Side-chain changes in a minibinder against a DUF2924 protein

The target is a DUF2924 domain-containing protein from Alphaproteobacteria, and the sequence used here may be one domain of it.

Target sequence: MAETLFHCDDALWQRFVALCRDRDETPGAVLRDLVRLEVKRNAARKAKSDEVIDERLLVRLRLLVAEALAEAESWSTLQAALRLRGLRFVASGGGLVLTDLATGKPLAKSSDVGPAYLALVRRFGAGFPGHPRPGLAAQALRPPAPPSDVRGSAGGQAR

The site is mostly helical, with nonpolar side chains bordered by charged residues and loops. The binder is a helical miniprotein of 64 residues.

Starting binder: MSFFRRFSAAMREGARALTEEELRRLIRAYRAMVRRAKDPEERQEAEEILRWLEREYRRRFGAQ

Folding the sequences together gives this model.
């Protein structure tokens, strides 16, 4: 438990005390919450700075993935091209995660470095080999349903 | 269906940090993606990104 003193303008302090009273809170409780909030904001600013660095890394990963996609005609050729670049896609949840080939560490979701998983499914005409959710790929590959719940679809009935 | 990623301000800022060689590689890759895209939305996104990359290349490295 820490205790400290600070100087505050009297008028400002009395306005603060009045706000605390309106909330049915003590000034001490409100001040503790404000300190927690400021510590949280500082941590968020630091995380945002790290996120900016991560965005620059993501652009370089996008370069490598774009080059691999330019060469790829299938999942197997995509993985081979990625492997040459020290990378590998791995199934994760409902999509893919780009991983470092040497360490296995996850680097980014496929949607952060290129097309999302289902876009790749449509491009290659097949789900990722061994993906634990084959139903997602199957749904993405179904022909689009006619727009039956739109009034305009009745035009297709004008036979 | 929205499957593609939009070209964000953060990605544009990151692309400005690429070397000339890296930017040429990225442009080449996007030209290939436009040629190979079968999904109209994917093709349109790749075309928009390609146009921006080509403009950025000329801005940074354009010859007189």
């Amino acid at each position: 438990m820490a205790e400290t003193l600070f100087h505050c303008d009297d008028a400002l302090w009395q306005r603060f005390v009045a706000l605390c009273r309106d909330r049915d809170e003590t000034p001490g409780a409100v001040l503790r919450d404000l300190v927690r909030l400021e510590v949280k904001r500082n941590a968020a600013r630091k995380a945002k700075s790290d996120e900016v660095i991560d965005e620059r890394l993501l652009v370089r990963l996008r370069l490598l993935v774009a080059e691999a996609l330019a060469e790829a005609e299938s999942w197997s050729t995509l993985q081979a091209a990625l492997r040459l670049r020290g990378l590998r896609f791995v199934a994760s949840g409902g999509g893919l995660v780009l991983t470092d080939l040497a360490t296995g560490k996850p680097l980014a979701k496929s949607s952060d470095v290129g097309p999302a998983y289902l876009a790749l499914v449509r491009r290659f005409g097949a789900g990722f080999p061994g993906h634990p959710r084959p139903g997602l790929a199957a749904q993405a590959l179904r022909p689009p349903a006619p727009p039956s719940d739109v009034r305009g679809s009745a035009g297709g009935q004008a036979r | 269906m929205s499957f593609f990623r939009r070209f964000s301000a953060a990605m544009r800022e990151g692309a400005r940090a690429l070397t000339e060689e890296e930017l040429r590689r990225l442009i080449r890759a996007y030209r290939a993606m436009v040629r190979r895209a079968k999904d109209p939305e994917e093709r349109q996104e790749a075309e928009e990104i390609l146009r921006w990359l080509e403009r950025e290349y000329r801005r940074r490295f354009g010859a007189q």

One target helix presents V59, L63, A66, L69 and A70, flanked by R56, R62 and E67, with E73 in the loop beyond. A second stretch supplies G114, P115, R122 and R123.

All structures and binding outcomes here are computer predictions rather than measurements. Each mutant is compared with the reference, the best design so far.

What does A to V at binder position 10 do? It is predicted to be harmless but no help, so the starting design remains the reference. Both side chains reach from helix 1 to target E55, and the larger valine finds no new partner. Elsewhere, binder R36 loses its packing against target A70.

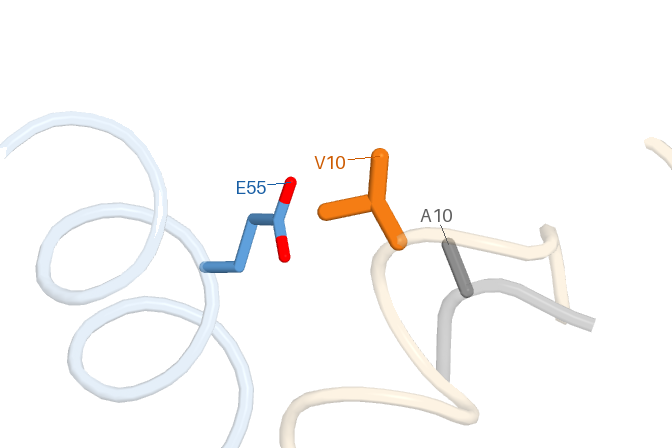
A to V at position 10 beside target E55, with the old side chain gray, the new one orange and the target blue. Dashes in these pictures mark polar contacts in a single prediction; some don't hold up in repeat predictions, and the text doesn't count them.

How does a mutant with R to H at position 5, G to E at 14 and A to W at 29 fare? The calculation disfavors it, and it is dropped. In the reference, binder R5 and G14 graze target D112 and V59 respectively, while A29 in helix 2 lies against target A66 and E67. The mutant cannot be placed reliably on the target. Tryptophan may be too large for that close approach, but its effect is not isolated.

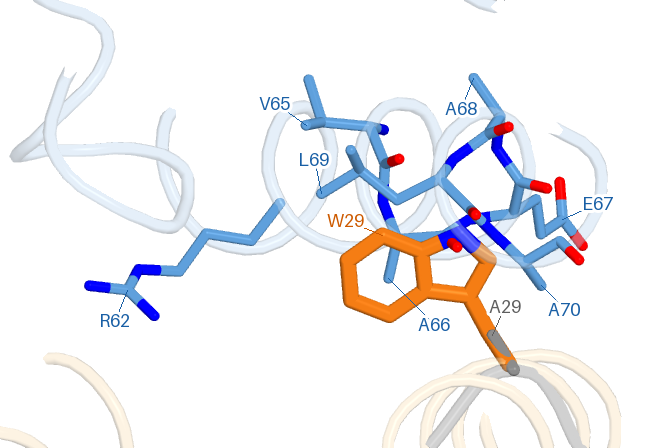
A to W at position 29, laid onto the earlier pose, among target residues including A66, E67 and A70.

What follows from F to Y at position 3, L to R at 18 and R to L at 36? The modelled interaction gets weaker, and the reference stands. Binder F3 has no stable partner to lose, but the loop residue L18 covers target V59, and binder R36 hydrogen-bonds to the backbone of target A70 and A72. The mutant's placement is uncertain. Putting a charge on a nonpolar patch and removing a hydrogen-bond donor are both plausible costs.

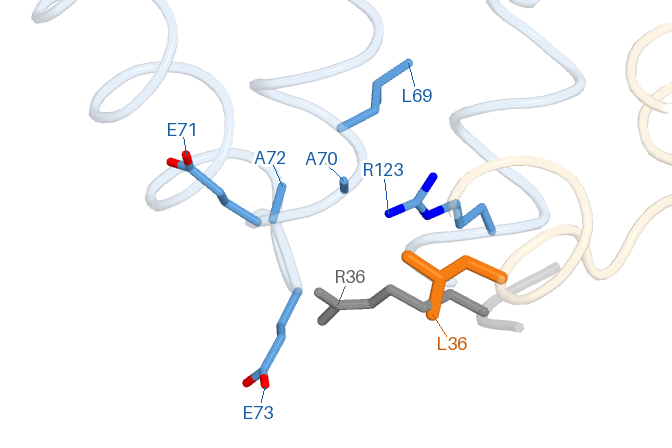
R to L at position 36, with target L69 through E73 and R123.

Does R to A at position 5 matter? Predicted binding is about the same, and the substitution is not kept. This helix 1 arginine only brushes target D112, and alanine makes no lasting contact, which suggests that the position contributes little.

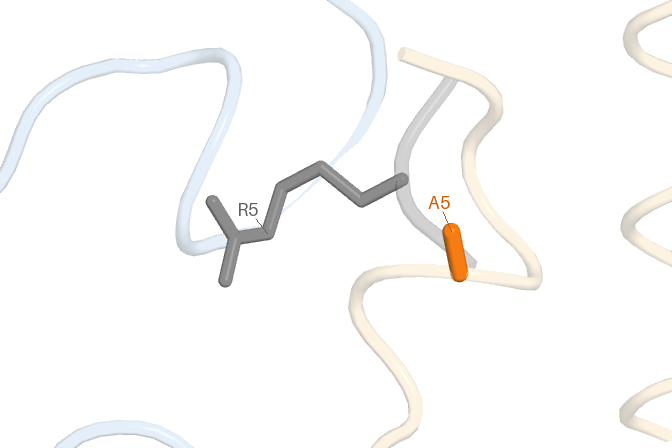
R to A at position 5, with the old binder laid onto the new pose and no target residue near enough to draw.

What about two charge reversals, R to E at position 5 and E to R at 41? The calculation is indifferent, so the reference is unchanged. Binder E5 has no regular partner, and R41 in helix 3 comes near the like charge of target R122. Binder F3 gains contact with target G114, while R36 loses its packing on target A70. These small changes may offset one another.

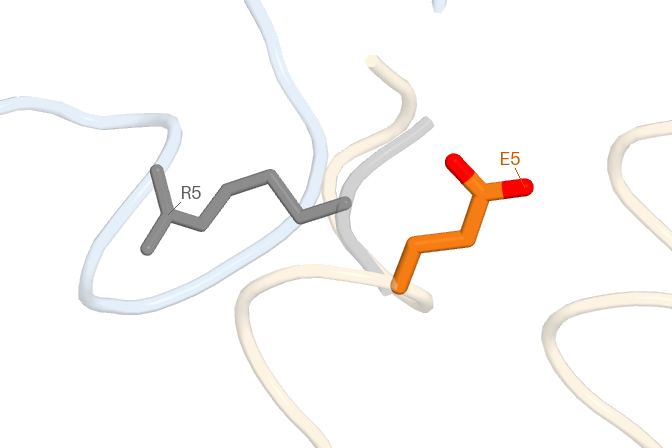
R to E at position 5, with the old binder laid onto the new pose and no target residue within drawing range.

How do R to E at position 6 and G to A at 14 affect the design? They are predicted to stabilize the complex, and both enter the reference. The new methyl group at 14 rests on target V59, which glycine hardly reaches, while position 6 has no steady partner before or after. The binder also shifts, and its R36 stops packing against target A70. Added nonpolar contact and alanine's preference for helices could explain the gain, though neither substitution is tested alone.

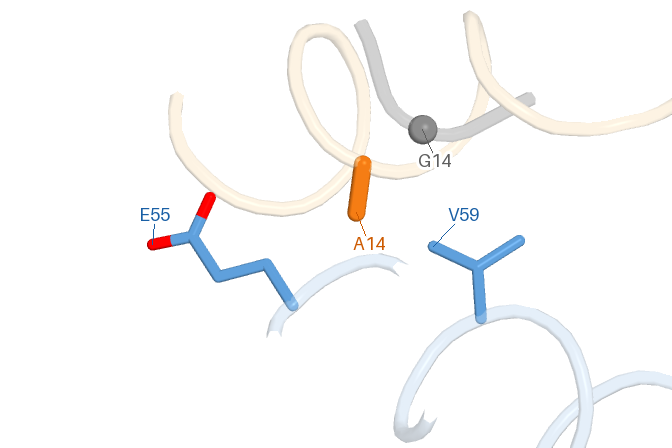
G to A at position 14, with target E55 and V59.

What happens with R to K at position 36? The modelled interaction gets stronger, and lysine is carried forward. In the shifted pose, the helix 2 arginine forms a salt bridge with target E73. Lysine instead hydrogen-bonds to the backbone of target L69, A70 and A72. Carbonyl oxygens are exposed where a helix ends, and the compact ammonium group probably suits that cluster.

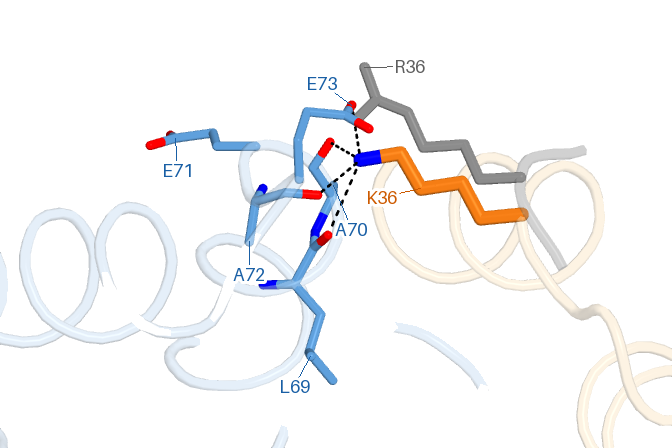
R to K at position 36, with target L69 through E73.

What is the effect of M to W at position 11 with A to M at 29? The pair is predicted to destabilize the complex greatly and is discarded. In the reference, binder M11 in helix 1 lies against target V59 and R62, and A29 against target A66 and E67. No dependable arrangement emerges for the mutant. Both mutants that enlarge position 29 fare poorly, which hints at limited room, although each carries other changes.

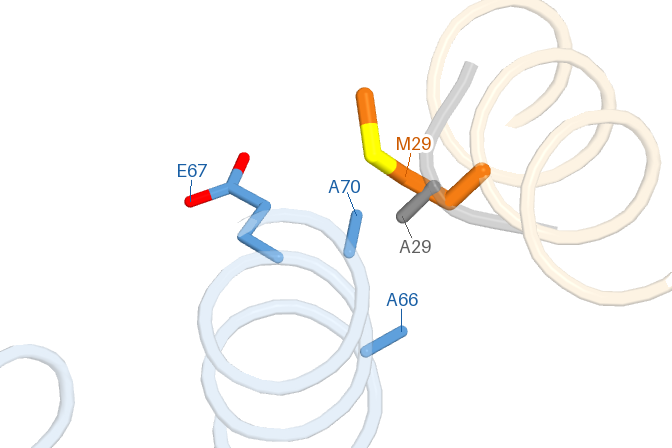
A to M at position 29, with target A66, E67 and A70.

How does helix 1 take F to W at position 3, A to W at 14 and A to F at 15? The set is predicted to weaken binding and is not kept. Position 3 moves from target P115 and A119 to G114 and P115. Position 14 keeps target V59 but trades R56 for E55 and R62, and F15 finds no stable partner. Binder L18 also loses target V59, so the added bulk may displace existing packing.

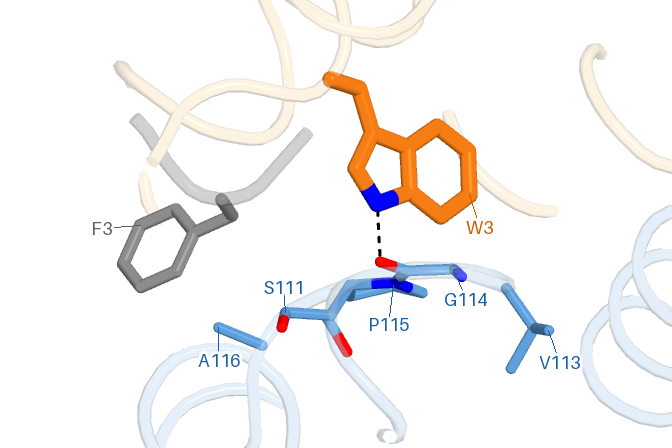
F to W at position 3, with the old binder laid onto the new pose, near target V113 through A116.

Does A to T at position 32 make a difference? It is predicted to be helpful and joins the reference. Both residues reach from helix 2 to target A70. Threonine may fill the space more fully, but the contacts do not explain the gain.

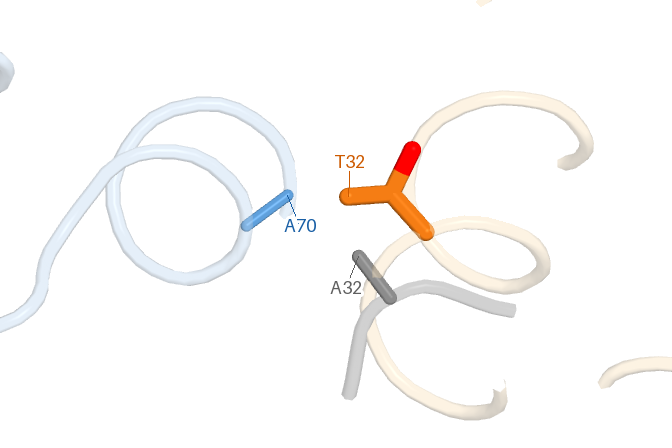
A to T at position 32, with target A70.

What comes of A to V at position 17, R to Q at 25 and T to M at 32? The calculation strongly disfavors this mutant, and the reference stays. Binder R25 in helix 2 lies along target L63 and E67 and forms a salt bridge with the latter, whereas the shorter, neutral glutamine only skims them. Binder V17 gains a backbone hydrogen bond to target R56, M32 still meets target A70, and F3 loses target A119. Losing the arginine is a likely cause, though it is not isolated.

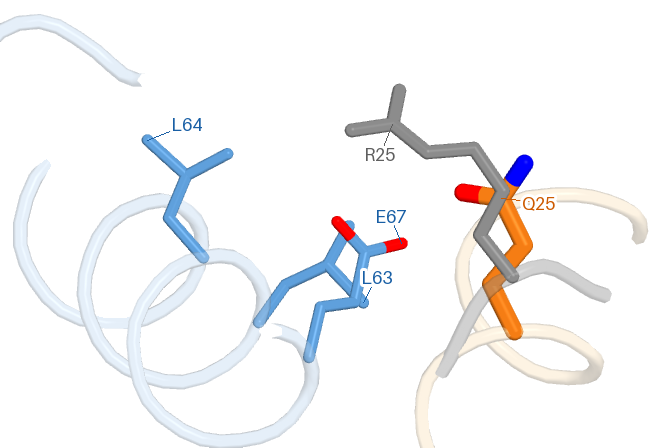
R to Q at position 25, with target L63, L64 and E67.

How do the nonpolar exchanges A to V at position 14, L to W at 18 and L to I at 26 turn out? The modelled interaction gets much weaker, and none is retained. In the reference, binder A14 touches target E55 and R56, L18 touches V59, and L26 in helix 2 touches L63. The mutant has no trustworthy pose. Extra bulk and branching near the backbone may spoil the fit even though all three stay nonpolar.

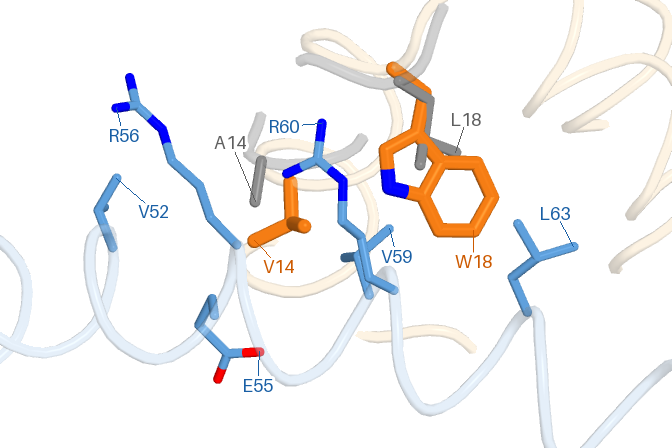
A to V at position 14 and L to W at 18, laid onto the earlier pose, near target E55, R56, V59 and L63.

What does M to Y at position 33 do? It is predicted to be harmful, so methionine stays. The flexible helix 2 side chain spans target A66, L69 and A70. Tyrosine keeps L69 and reaches P115 but gives up both alanines, perhaps because a rigid ring cannot follow that surface. Binder M11 gains target L58, while F3 loses target R123.

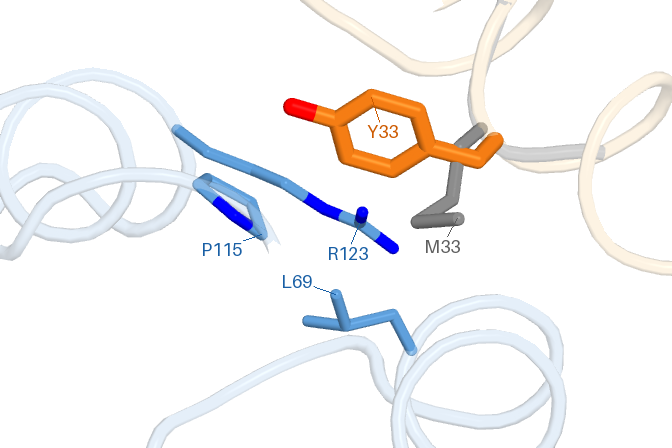
M to Y at position 33, with the old binder laid onto the new pose, near target L69, P115 and R123.

How does L to F at position 18 compare? It is predicted to weaken binding sharply, and the reference keeps leucine. The ring retains target V59 and adds R60, and binder M11 gains target L58. Farther away, however, binder M33 loses target A70, and binder E42 loses its salt bridge with target R123. In this setting, a larger loop residue may pry the other end of the interface loose.

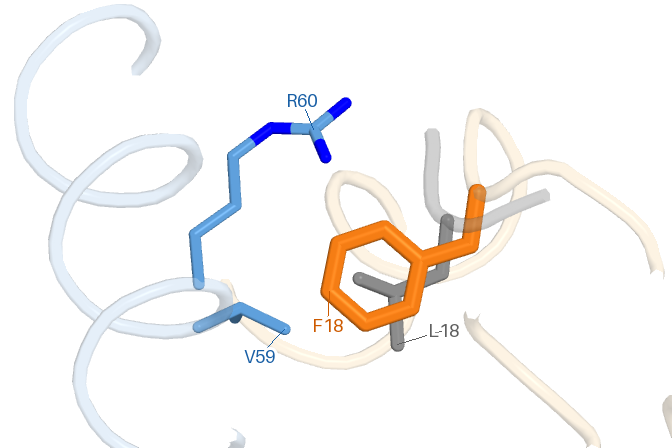
L to F at position 18, with target V59 and R60.

What results from R to P at position 16, L to A at 26 and K to R at 38? The calculation favors the mutant, which becomes the reference. Position 16, late in helix 1, has no steady target contact either way. Binder A26 only grazes target L63, where leucine sits firmly, and R38 in a loop just reaches target E73. Meanwhile target R62 exchanges its contact with binder M11 for one with A10 and a salt bridge with E13. The benefit may come from helix 1 settling differently, but no single substitution can be credited.

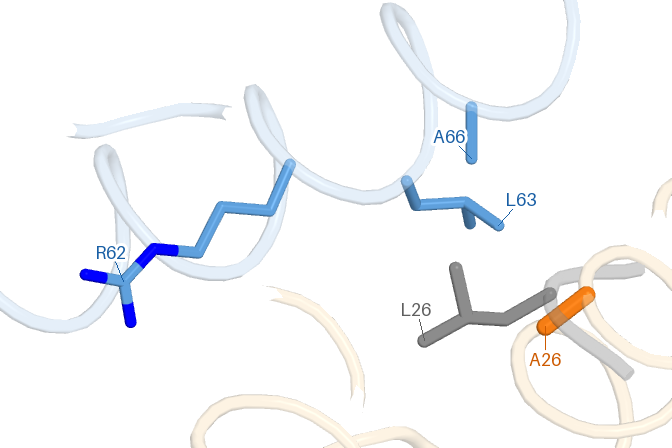
L to A at position 26, with target R62, L63 and A66.

What about F to L at position 7, A to V at 10 and L to F at 18? Together they are predicted to strengthen binding, and all are kept. Binder L7 in helix 1 preserves the contacts with target A66, L69 and P115, and F18 those with V59 and L63. Binder V10 keeps target R62 and adds V113 and G114, while E6 gains target P115 and M11 gains target A66. Tried singly in earlier references, V10 is neutral and F18 strongly disfavored, so context appears to matter. The smaller residues at 7 and 26 may make room for them.

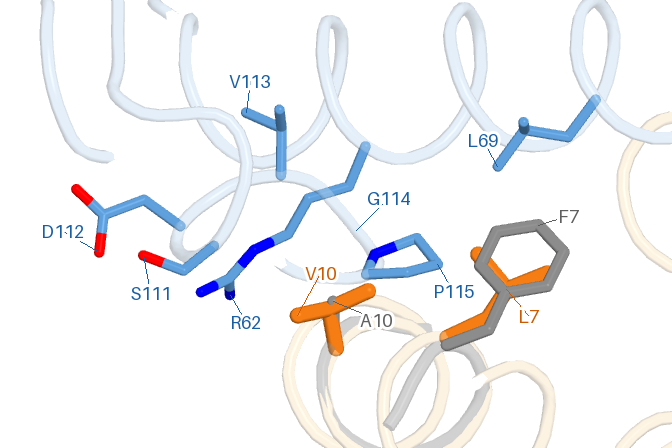
F to L at position 7 and A to V at 10, near target R62, L69, V113, G114 and P115.

This mutant is the best design overall, with a modelled interaction far stronger than that of the start. It carries E6, L7, V10, A14, P16, F18, A26, T32, K36 and R38.

Final binder: MSFFRELSAVMREAAPAFTEEELRRAIRAYRTMVRKARDPEERQEAEEILRWLEREYRRRFGAQ

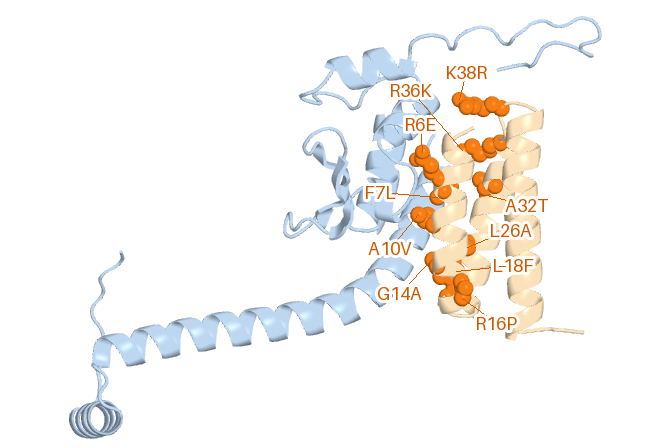
The whole final complex, with the target pale blue, the binder pale orange and the side chains that differ from the start as orange spheres.

Against this target, the predictions favor a closely fitted, largely nonpolar face. Binder A14, A17 and F18 cover target V59, with F18 also on L63. Binder L7 and M11 meet target A66, a small A29 sits against E67, and T32 and a flexible M33 cover A70. The aromatic F3 and aliphatic L7 and V10 of the binder engage the region around target G114 and P115.

Around that face, they favor complementary charges: binder E13, E22 and E42 opposite target R62, R56 and R123 respectively, binder R25 across target E67, and a lysine at 36 to reach the backbone of target A70 and the charge of E73. Position 5 appears tolerant. The calculation tends to disfavor mutants that put large side chains at 11, 14 or 29, tyrosine at 33 or a charge at 18, or that remove the positive charge at 25 or 36, although most of that evidence comes from combined substitutions. A ring at 18 seems acceptable only when the surrounding residues accommodate it.